# Editing a minibinder against a carboxypeptidase-like protein

The target is a carboxypeptidase-like protein from Flavobacteriaceae.

Target sequence: MKHIFLIFAFLSSAIMFAQDGATIKGNVLDLEANNTPLEMARVSIKETGDKTISDQEGNFTLKGLNPGTYTVSLSFVGYETKTIEVNVAANHTTQIKESLGANTLSLDALMLTLASSDKNETATITTASN

Starting binder sequence: SEMIRYMMLVFRKLKRILIKRLEEDPDLSPEQRQAIIFAIRIIIEILEILEKLEKEEEKKEGNNN

Modelled complex:
């Protein structure tokens, strides 16, 4: 009886210490630059608020996640935001690879804001092809 | 100065996209062309300011070290 209890307590302690979180690794590519790495892309998880950025090779890592399904958002200013659902399991690394392309609607809005058709300064700027 | 480098990266990529659109999109109206050219010029001026700010930070860091 005592030896069985000690073995059970030891096994319970070992299980607690062996607890590991899930990991998401990914690679973000720049569709506008022939799928070269997209550095400094913002990566976030909606459910946890975890955030990171991609490195010079476009790689990112999100560690310490509980098993489950997460909504991962990939964004870069002027590019389309991609949202993907990722299911992760304990002690597993889930890998994702996504390309981001230009956000045409956002760029059109920016150009409209910058280029006021009602101002003479815009006309002067257009003639300077310096 | 990681923020300055980030902003420079963003504006360089935006400039590249706009130039590519000027070169590759045959359906641009004259008004759209002028808007794109104006945006590119503004981005170039922003990049010049950011480069100057980055160089000023390097000088201060070098002088203090």
């Amino acid at each position: 009886m005592k030896h069985i209890f000690l073995i059970f307590a030891f096994l319970s302690s070992a299980i607690m210490f062996a607890q590991d979180g899930a990991t998401i690794k990914g690679n973000v590519l720049d569709l506008e630059a022939n799928n070269t790495p997209l550095e400094m892309a913002r990566v976030s998880i909606k459910e946890t608020g975890d955030k990171t950025i991609s490195d010079q090779e476009g790689n990112f890592t999100l560690k310490g996640l509980n098993p489950g399904t997460y909504t991962v958002s990939l964004s870069f200013v002027g590019y389309e935001t991609k949202t993907i659902e990722v299911n992760v399991a304990a002690n597993h690394t889930t890998q994702i690879k996504e390309s981001l392309g230009a956000n045409t609607l956002s760029l059109d809005a920016l150009m409209l804001t910058l280029a006021s058709s009602d101002k003479n300064e815009t006309a002067t700027i257009t003639t300077a092809s310096n | 100065s990681e923020m300055i480098r980030y902003m420079m990266l963003v504006f360089r990529k935006l400039k590249r996209i706009l130039i590519k659109r000027l070169e590759e999109d045959p359906d641009l109206s004259p008004e759209q062309r002028q808007a794109i050219i104006f945006a590119i010029r503004i981005i170039i001026e922003i990049l010049e300011i950011l480069e100057k700010l980055e160089k000023e930070e390097e000088k201060k860091e070098g002088n203090n070290n």

All structures and outcomes here are computed predictions, not measurements.

## 1. Leu18 to Phe and Phe38 to Ala

The first mutant changes binder Leu18, in helix 1, to Phe and Phe38, in helix 2, to Ala. Neither old residue has assignable contacts, because the starting design cannot be placed reliably on the target.

The mutant is predicted to outperform the starting design as a binder, and it becomes the template, the best design so far. Phe18 rests on target Met111, and Ala38 on target Ala115. A ring suits methionine's flexible side chain, and losing bulk at 38 may let the helices approach, but either edit could be responsible.

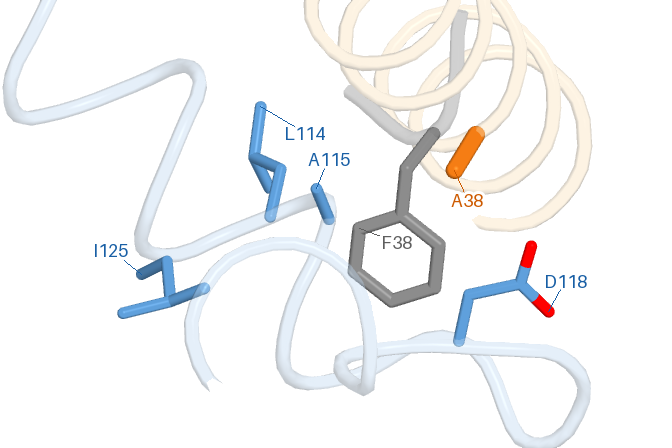
Binder Phe38 to Ala beside target Leu114, Ala115 and Asp118, with old side chains gray, new ones orange and target residues blue in the close-ups. The close-ups each come from a single predicted structure, whose polar contacts are dashed; only those that persist from model to model count as bonds in the text.

## 2. Phe18 to His and Ile42 to Asn

Binder Phe18, against target Met111, becomes His. Ile42, which meets target Leu114, Ser117 and Asp118, becomes Asn.

Predicted affinity sinks below the template's, so the edits are dropped. The binder's position becomes uncertain. Both edits put polar groups where nonpolar side chains cover the target helix, probably weakening hydrophobic contact.

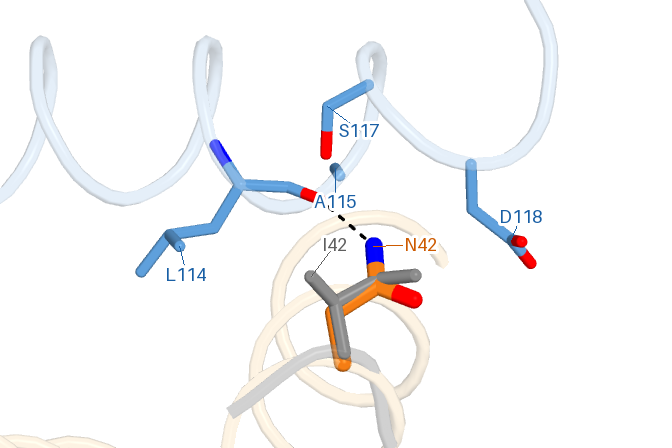
Binder Ile42 to Asn near target Leu114, Ser117 and Asp118.

## 3. Lys13 to Tyr and Glu31 to Tyr

Binder Lys13 and Glu31 both become Tyr. Lys13 forms a salt bridge with target Asp30 and lies against Leu38 and Phe76, while Glu31 has no lasting target contact.

The mutant is modelled to engage the target far less strongly, without a dependable placement, and the template stays. Losing Lys13 is the likelier cause: lysine offers both a greasy stem and a charged tip, and tyrosine lacks the charge.

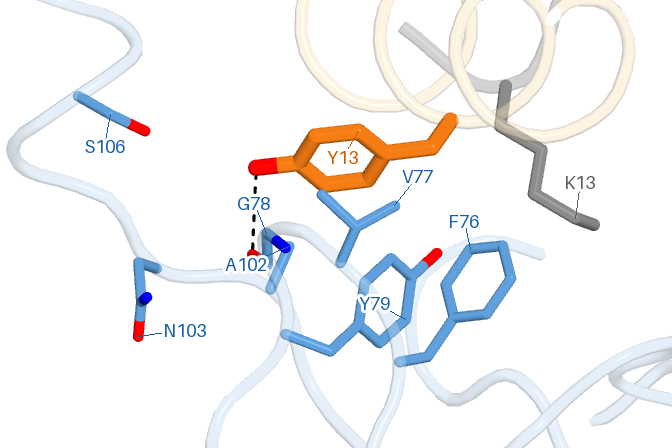
Binder Lys13 to Tyr near target Phe76, Val77 and Tyr79.

## 4. Tyr6 to Leu and Val10 to Met

In binder helix 1, Tyr6 becomes Leu and Val10 becomes Met. Tyr6 leans on target Met40, and Val10 on target Phe76 and Val77.

All told, the mutant is expected to bind far more weakly, and it is discarded. No clear binding position emerges. Both replacements are hydrophobic, which suggests that this patch also selects for shape.

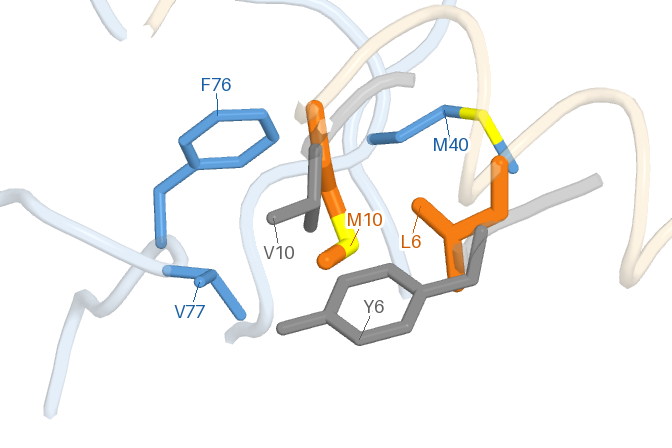
Binder Tyr6 to Leu and Val10 to Met beside target Met40, Phe76 and Val77.

## 5. Leu9 to Phe and Phe18 to Tyr

Binder Leu9, nestled against target Glu39, Met40 and Phe76, becomes Phe. Phe18, on target Met111, becomes Tyr.

The mutant is predicted to lose much of its affinity, so the template stands. Its contacts cannot be assigned. A ring at 9 may crowd the site, or the hydroxyl at 18 may sit poorly in nonpolar surroundings.

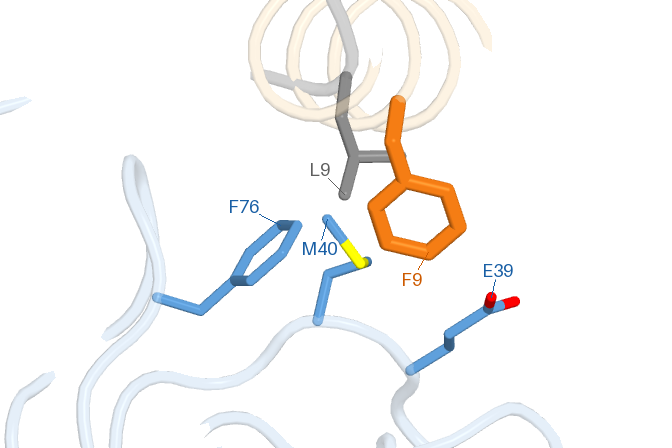
Binder Leu9 to Phe beside target Glu39, Met40 and Phe76.

## 6. Phe18 to Asp and Ala38 to Phe

Binder Phe18 becomes Asp, and Ala38 reverts to Phe. The old residues touch target Met111 and Ala115, respectively.

As a result, computed affinity decreases sharply, and neither edit is kept. The binder has no settled position. A carboxylate is a poor partner for methionine, and the restored ring may obstruct the target helix.

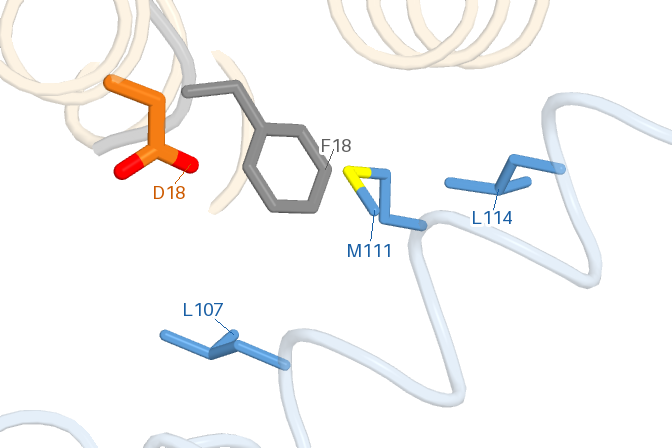
Binder Phe18 to Asp, laid onto the template's pose, near target Leu107, Met111 and Leu114.

## 7. Phe18 to Glu and Arg41 to Leu

Binder Phe18, the partner of target Met111, becomes Glu. Arg41, which lies against target Asp118 and forms a salt bridge with it, becomes Leu.

The template is predicted to remain by far the better binder, and it is retained. The mutant's placement is unreliable, plausibly because both edits mismatch their partners: a charge now faces methionine, and a hydrocarbon faces aspartate.

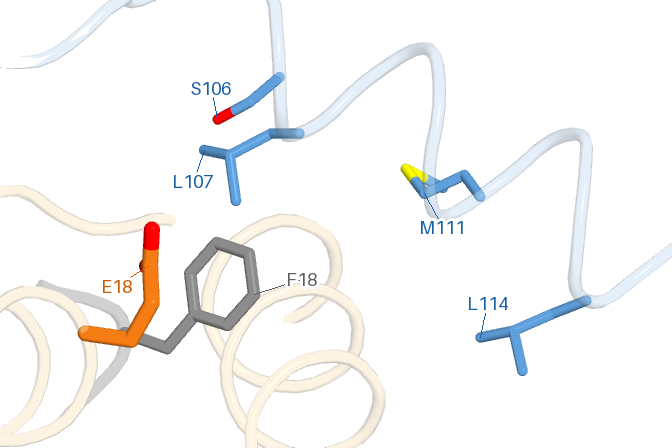
Binder Phe18 to Glu near target Leu107, Met111 and Leu114.

## 8. Leu9 to Phe and Glu31 to Tyr

Binder Leu9 again becomes Phe, now alongside Glu31 to Tyr. Leu9 touches target Glu39, Met40 and Phe76, whereas Glu31 has no regular partner.

Modelled affinity falls below the template's, and the mutant is set aside. Again the binding position is unresolved. Crowding by Phe9 would account for this mutant and mutant 5, though Tyr31 also appears in mutant 3 and cannot be cleared.

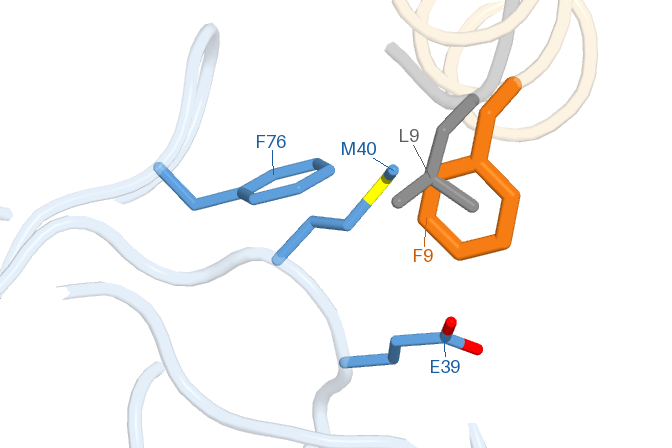
Binder Leu9 to Phe among target Glu39, Met40 and Phe76.

## 9. Gln32 to Arg and Ile42 to Val

Binder Gln32, which makes no persistent target contact, becomes Arg. Ile42, against target Leu114, Ser117 and Asp118, becomes Val.

The mutant is computed to engage the target more strongly and becomes the template. Arg32 forms a salt bridge with target Asp108, while Val42 keeps isoleucine's partners. The new charge pair is the apparent gain, although a better fit by valine may contribute.

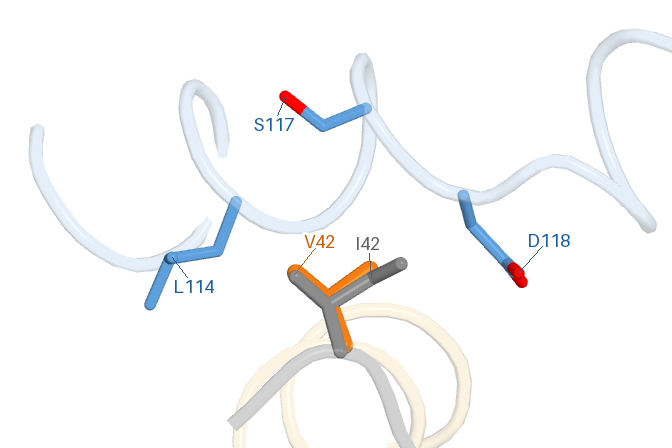
Binder Ile42 to Val beside target Leu114, Ser117 and Asp118.

## 10. Lys20 to Leu and Ile43 to Leu

Binder Lys20 and Ile43 both become Leu. Lys20 grazes target Glu32, and Ile43 rests on target Leu114.

On balance, the mutant is predicted to bind more weakly, so the template is unchanged. Both leucines keep the old contacts, which leaves the loss unexplained. Removing a positive charge near Glu32 is one possibility.

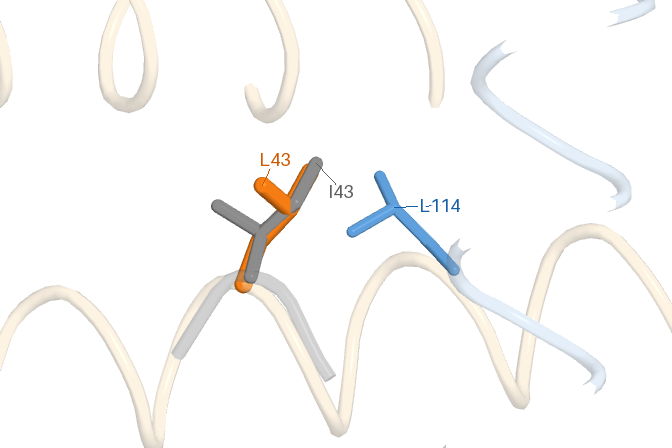
Binder Ile43 to Leu beside target Leu114.

## 11. Ala35 to Asp and Arg41 to Lys

Binder Ala35, on target Met111, becomes Asp. Arg41, paired with target Asp118, becomes Lys.

The mutant is expected to lose affinity and is not carried forward. Lys41 preserves the salt bridge, Asp35 still meets Met111, and binder Arg32 now touches Met111 too. The cost may lie in pressing a carboxylate, which prefers water, against a hydrophobic residue.

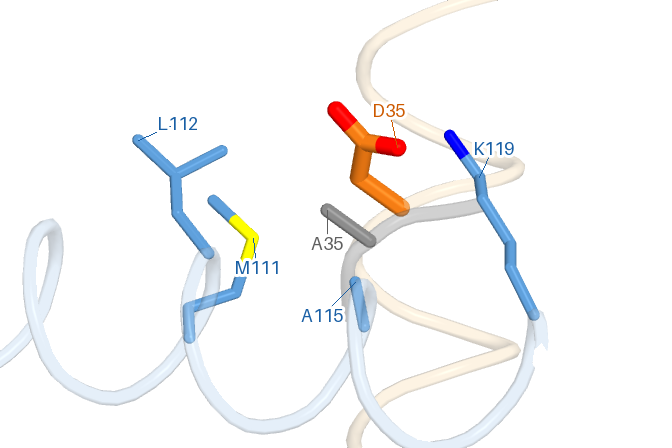
Binder Ala35 to Asp near target Met111, Leu112 and Ala115.

## 12. Ile36 to Met and Ala38 to Lys

Binder Ile36, touching target Met111, becomes Met. Ala38, now touching target Ala115 and Asp118, becomes Lys.

With these edits, predicted affinity roughly holds, and the template stays. Both new residues keep the old partners, but binder Phe18 loses contact with target Leu107, and binder Arg21 loses its salt bridge to target Asp108. Position 38 apparently accommodates a long, flexible chain, so smallness is not a strict requirement.

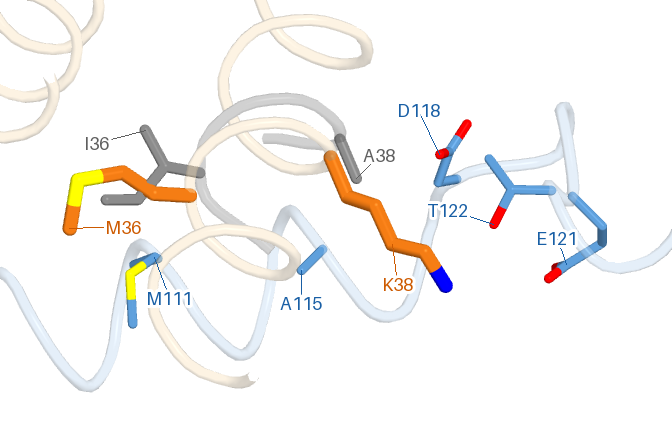
Binder Ile36 to Met and Ala38 to Lys near target Met111, Ala115 and Asp118.

## 13. Ala39 to Phe and Ile46 to Ala

Binder Ala39, against target Met111, becomes Phe. Ile46, which only brushes target Leu114, becomes Ala.

The template is predicted to be the better binder and is kept. Phe39 reaches target Leu110, Met111 and Leu114, Ala46 makes no stable contact, and binder Tyr6 picks up target Arg42. However, binder Leu14, Ala38 and Val42 lose target Leu110, Ala115 and Ser117, respectively. The ring may wedge the helices apart, gaining contacts at its neighbors' expense.

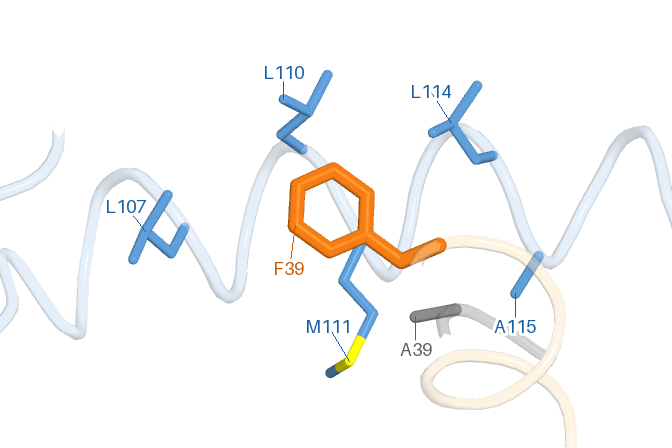
Binder Ala39 to Phe among target Leu110, Met111 and Leu114.

## 14. Ile17 to Val and Arg21 to Gln

Binder Ile17, against target Glu32 and Tyr79, becomes Val. Arg21, which lies along target Leu107 and pairs with Asp108, becomes Gln.

Computed affinity drops below the template's, and both edits are dropped. Val17 keeps Glu32 but trades Tyr79 for Leu107. Gln21 merely skims Leu107 and cannot form the salt bridge. A new bridge from binder Lys20 to target Glu32 apparently fails to offset the shorter side chains and lost charge.

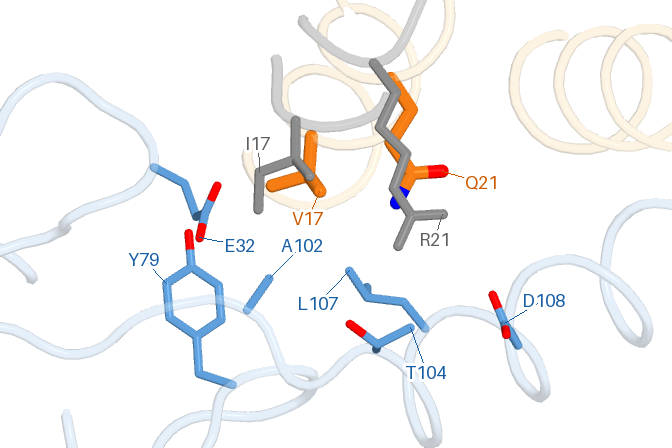
Binder Ile17 to Val and Arg21 to Gln near target Glu32, Tyr79, Leu107 and Asp108.

## 15. Ala35 to Trp and Ala39 to Tyr

Binder Ala35 becomes Trp and Ala39 becomes Tyr. The alanines sit a helical turn apart, both against target Met111.

The mutant is modelled to engage the target much less strongly, and the template remains. No trustworthy placement is found. As mutant 13 hints, the helices probably approach too closely here to admit aromatic rings.

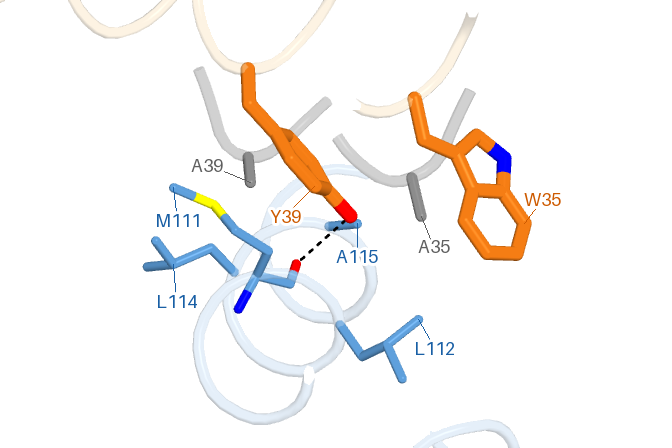
Binder Ala35 to Trp and Ala39 to Tyr near target Met111, Leu114 and Ala115.

## 16. Phe11 to Ser and Lys13 to Leu

Binder Phe11, in glancing contact with target Leu114, becomes Ser. Lys13, which pairs with target Asp30 and touches Leu38 and Phe76, becomes Leu.

Overall, the mutant is predicted to bind far more weakly and is discarded. Its position on the target is uncertain. As in mutant 3, removing the charge at 13 accompanies a large loss, though Ser11 could also destabilize the binder's helix.

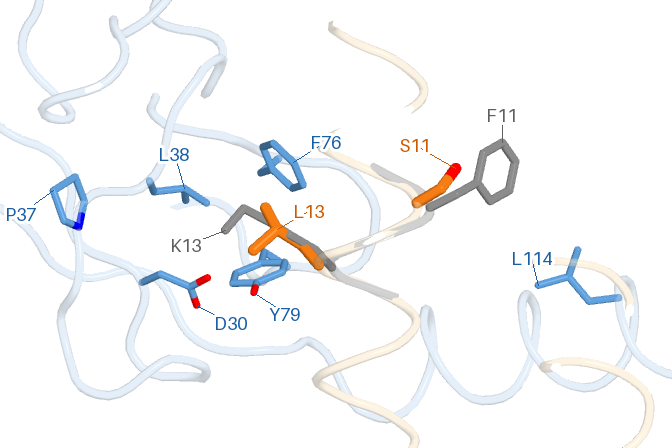
Binder Phe11 to Ser and Lys13 to Leu, laid onto the template's pose, near target Asp30, Leu38, Phe76 and Leu114.

## 17. Leu14 to Ile and Ile36 to Leu

Binder Leu14, on target Leu110, becomes Ile. Ile36, on target Met111, becomes Leu.

The mutant is expected to gain affinity and becomes the template. Ile14 reaches target Leu107 as well as Leu110, Leu36 keeps Met111, and binder Tyr6 adds target Val77. Each edit moves a branch without changing size, so a closer fit is the likely reason, with the credit unassigned.

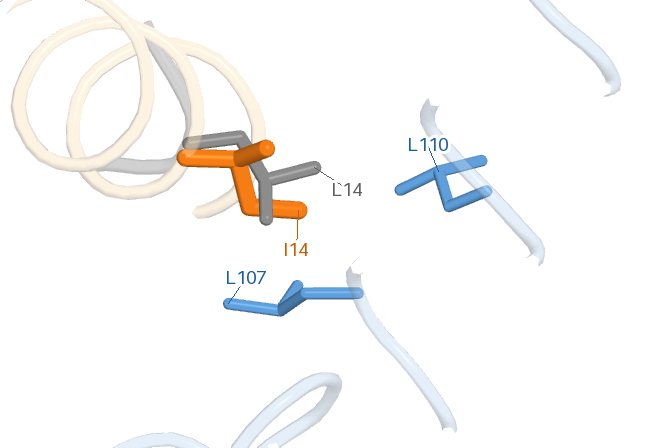
Binder Leu14 to Ile beside target Leu107 and Leu110.

## 18. Tyr6 to Glu and Leu9 to Val

Binder Tyr6, touching target Met40 and Val77, becomes Glu. Leu9, touching target Glu39, Met40 and Phe76, becomes Val.

With these edits, predicted affinity decreases, so the template is retained. Glu6 loses Val77, and Val9 loses Phe76. Binder Arg21 gains contact with target Leu107 while Ile14 loses it. The smaller side chains probably leave the hydrophobic patch underfilled.

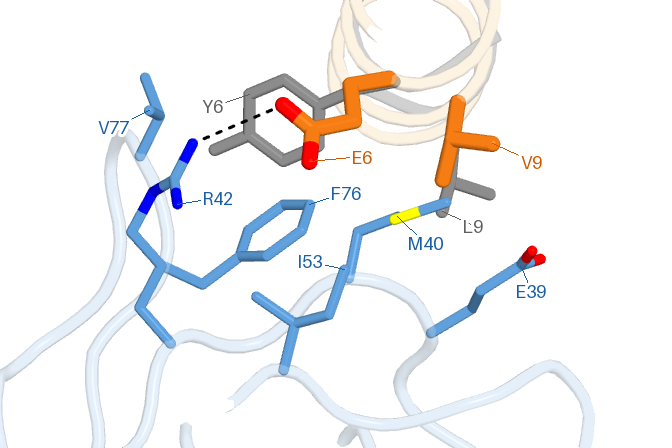
Binder Tyr6 to Glu and Leu9 to Val near target Glu39, Met40, Phe76 and Val77.

## The resulting design

The best design is mutant 17, which carries Leu14 to Ile, Leu18 to Phe, Gln32 to Arg, Ile36 to Leu, Phe38 to Ala and Ile42 to Val. It is predicted to bind far better than the starting design, with a confidently modelled interface.

Final binder sequence: SEMIRYMMLVFRKIKRIFIKRLEEDPDLSPERRQALIAAIRVIIEILEILEKLEKEEEKKEGNNN

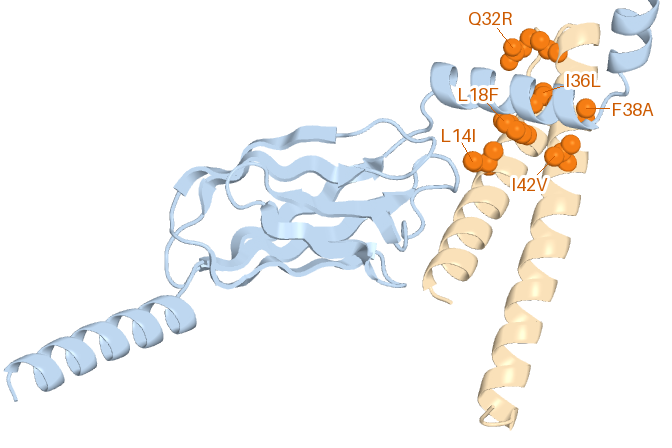
The final complex, with the target pale blue, the binder pale orange and side chains that differ from the start as orange spheres.

## What the target wants

The predictions favor close-fitting, largely hydrophobic side chains on two surfaces. Binder Tyr6, Leu9 and Val10 cover the patch around target Met40, Phe76 and Val77, and Ile17 links target Tyr79 to Leu107. Along the target helix, binder Ile14 meets Leu107 and Leu110, Phe18 and Leu36 meet Met111, and Val42 and Ile43 meet Leu114. Alanine suits binder positions 35 and 39, beside target Met111, and also 38, where lysine seems tolerated.

They also favor positive charges opposite the target's acids. Binder Arg5 pairs with target Glu39, Lys13 with Asp30, Arg21 and Arg32 with Asp108, and Arg41 with Asp118.

The changes to avoid appear to be polar groups at binder positions 18, 35 and 42, aromatic rings at 9, 35, 38 and 39, smaller side chains at 6 and 9, and loss of charge at 13, 21 or 41. Because every mutant carries paired edits, each single-position preference remains an inference.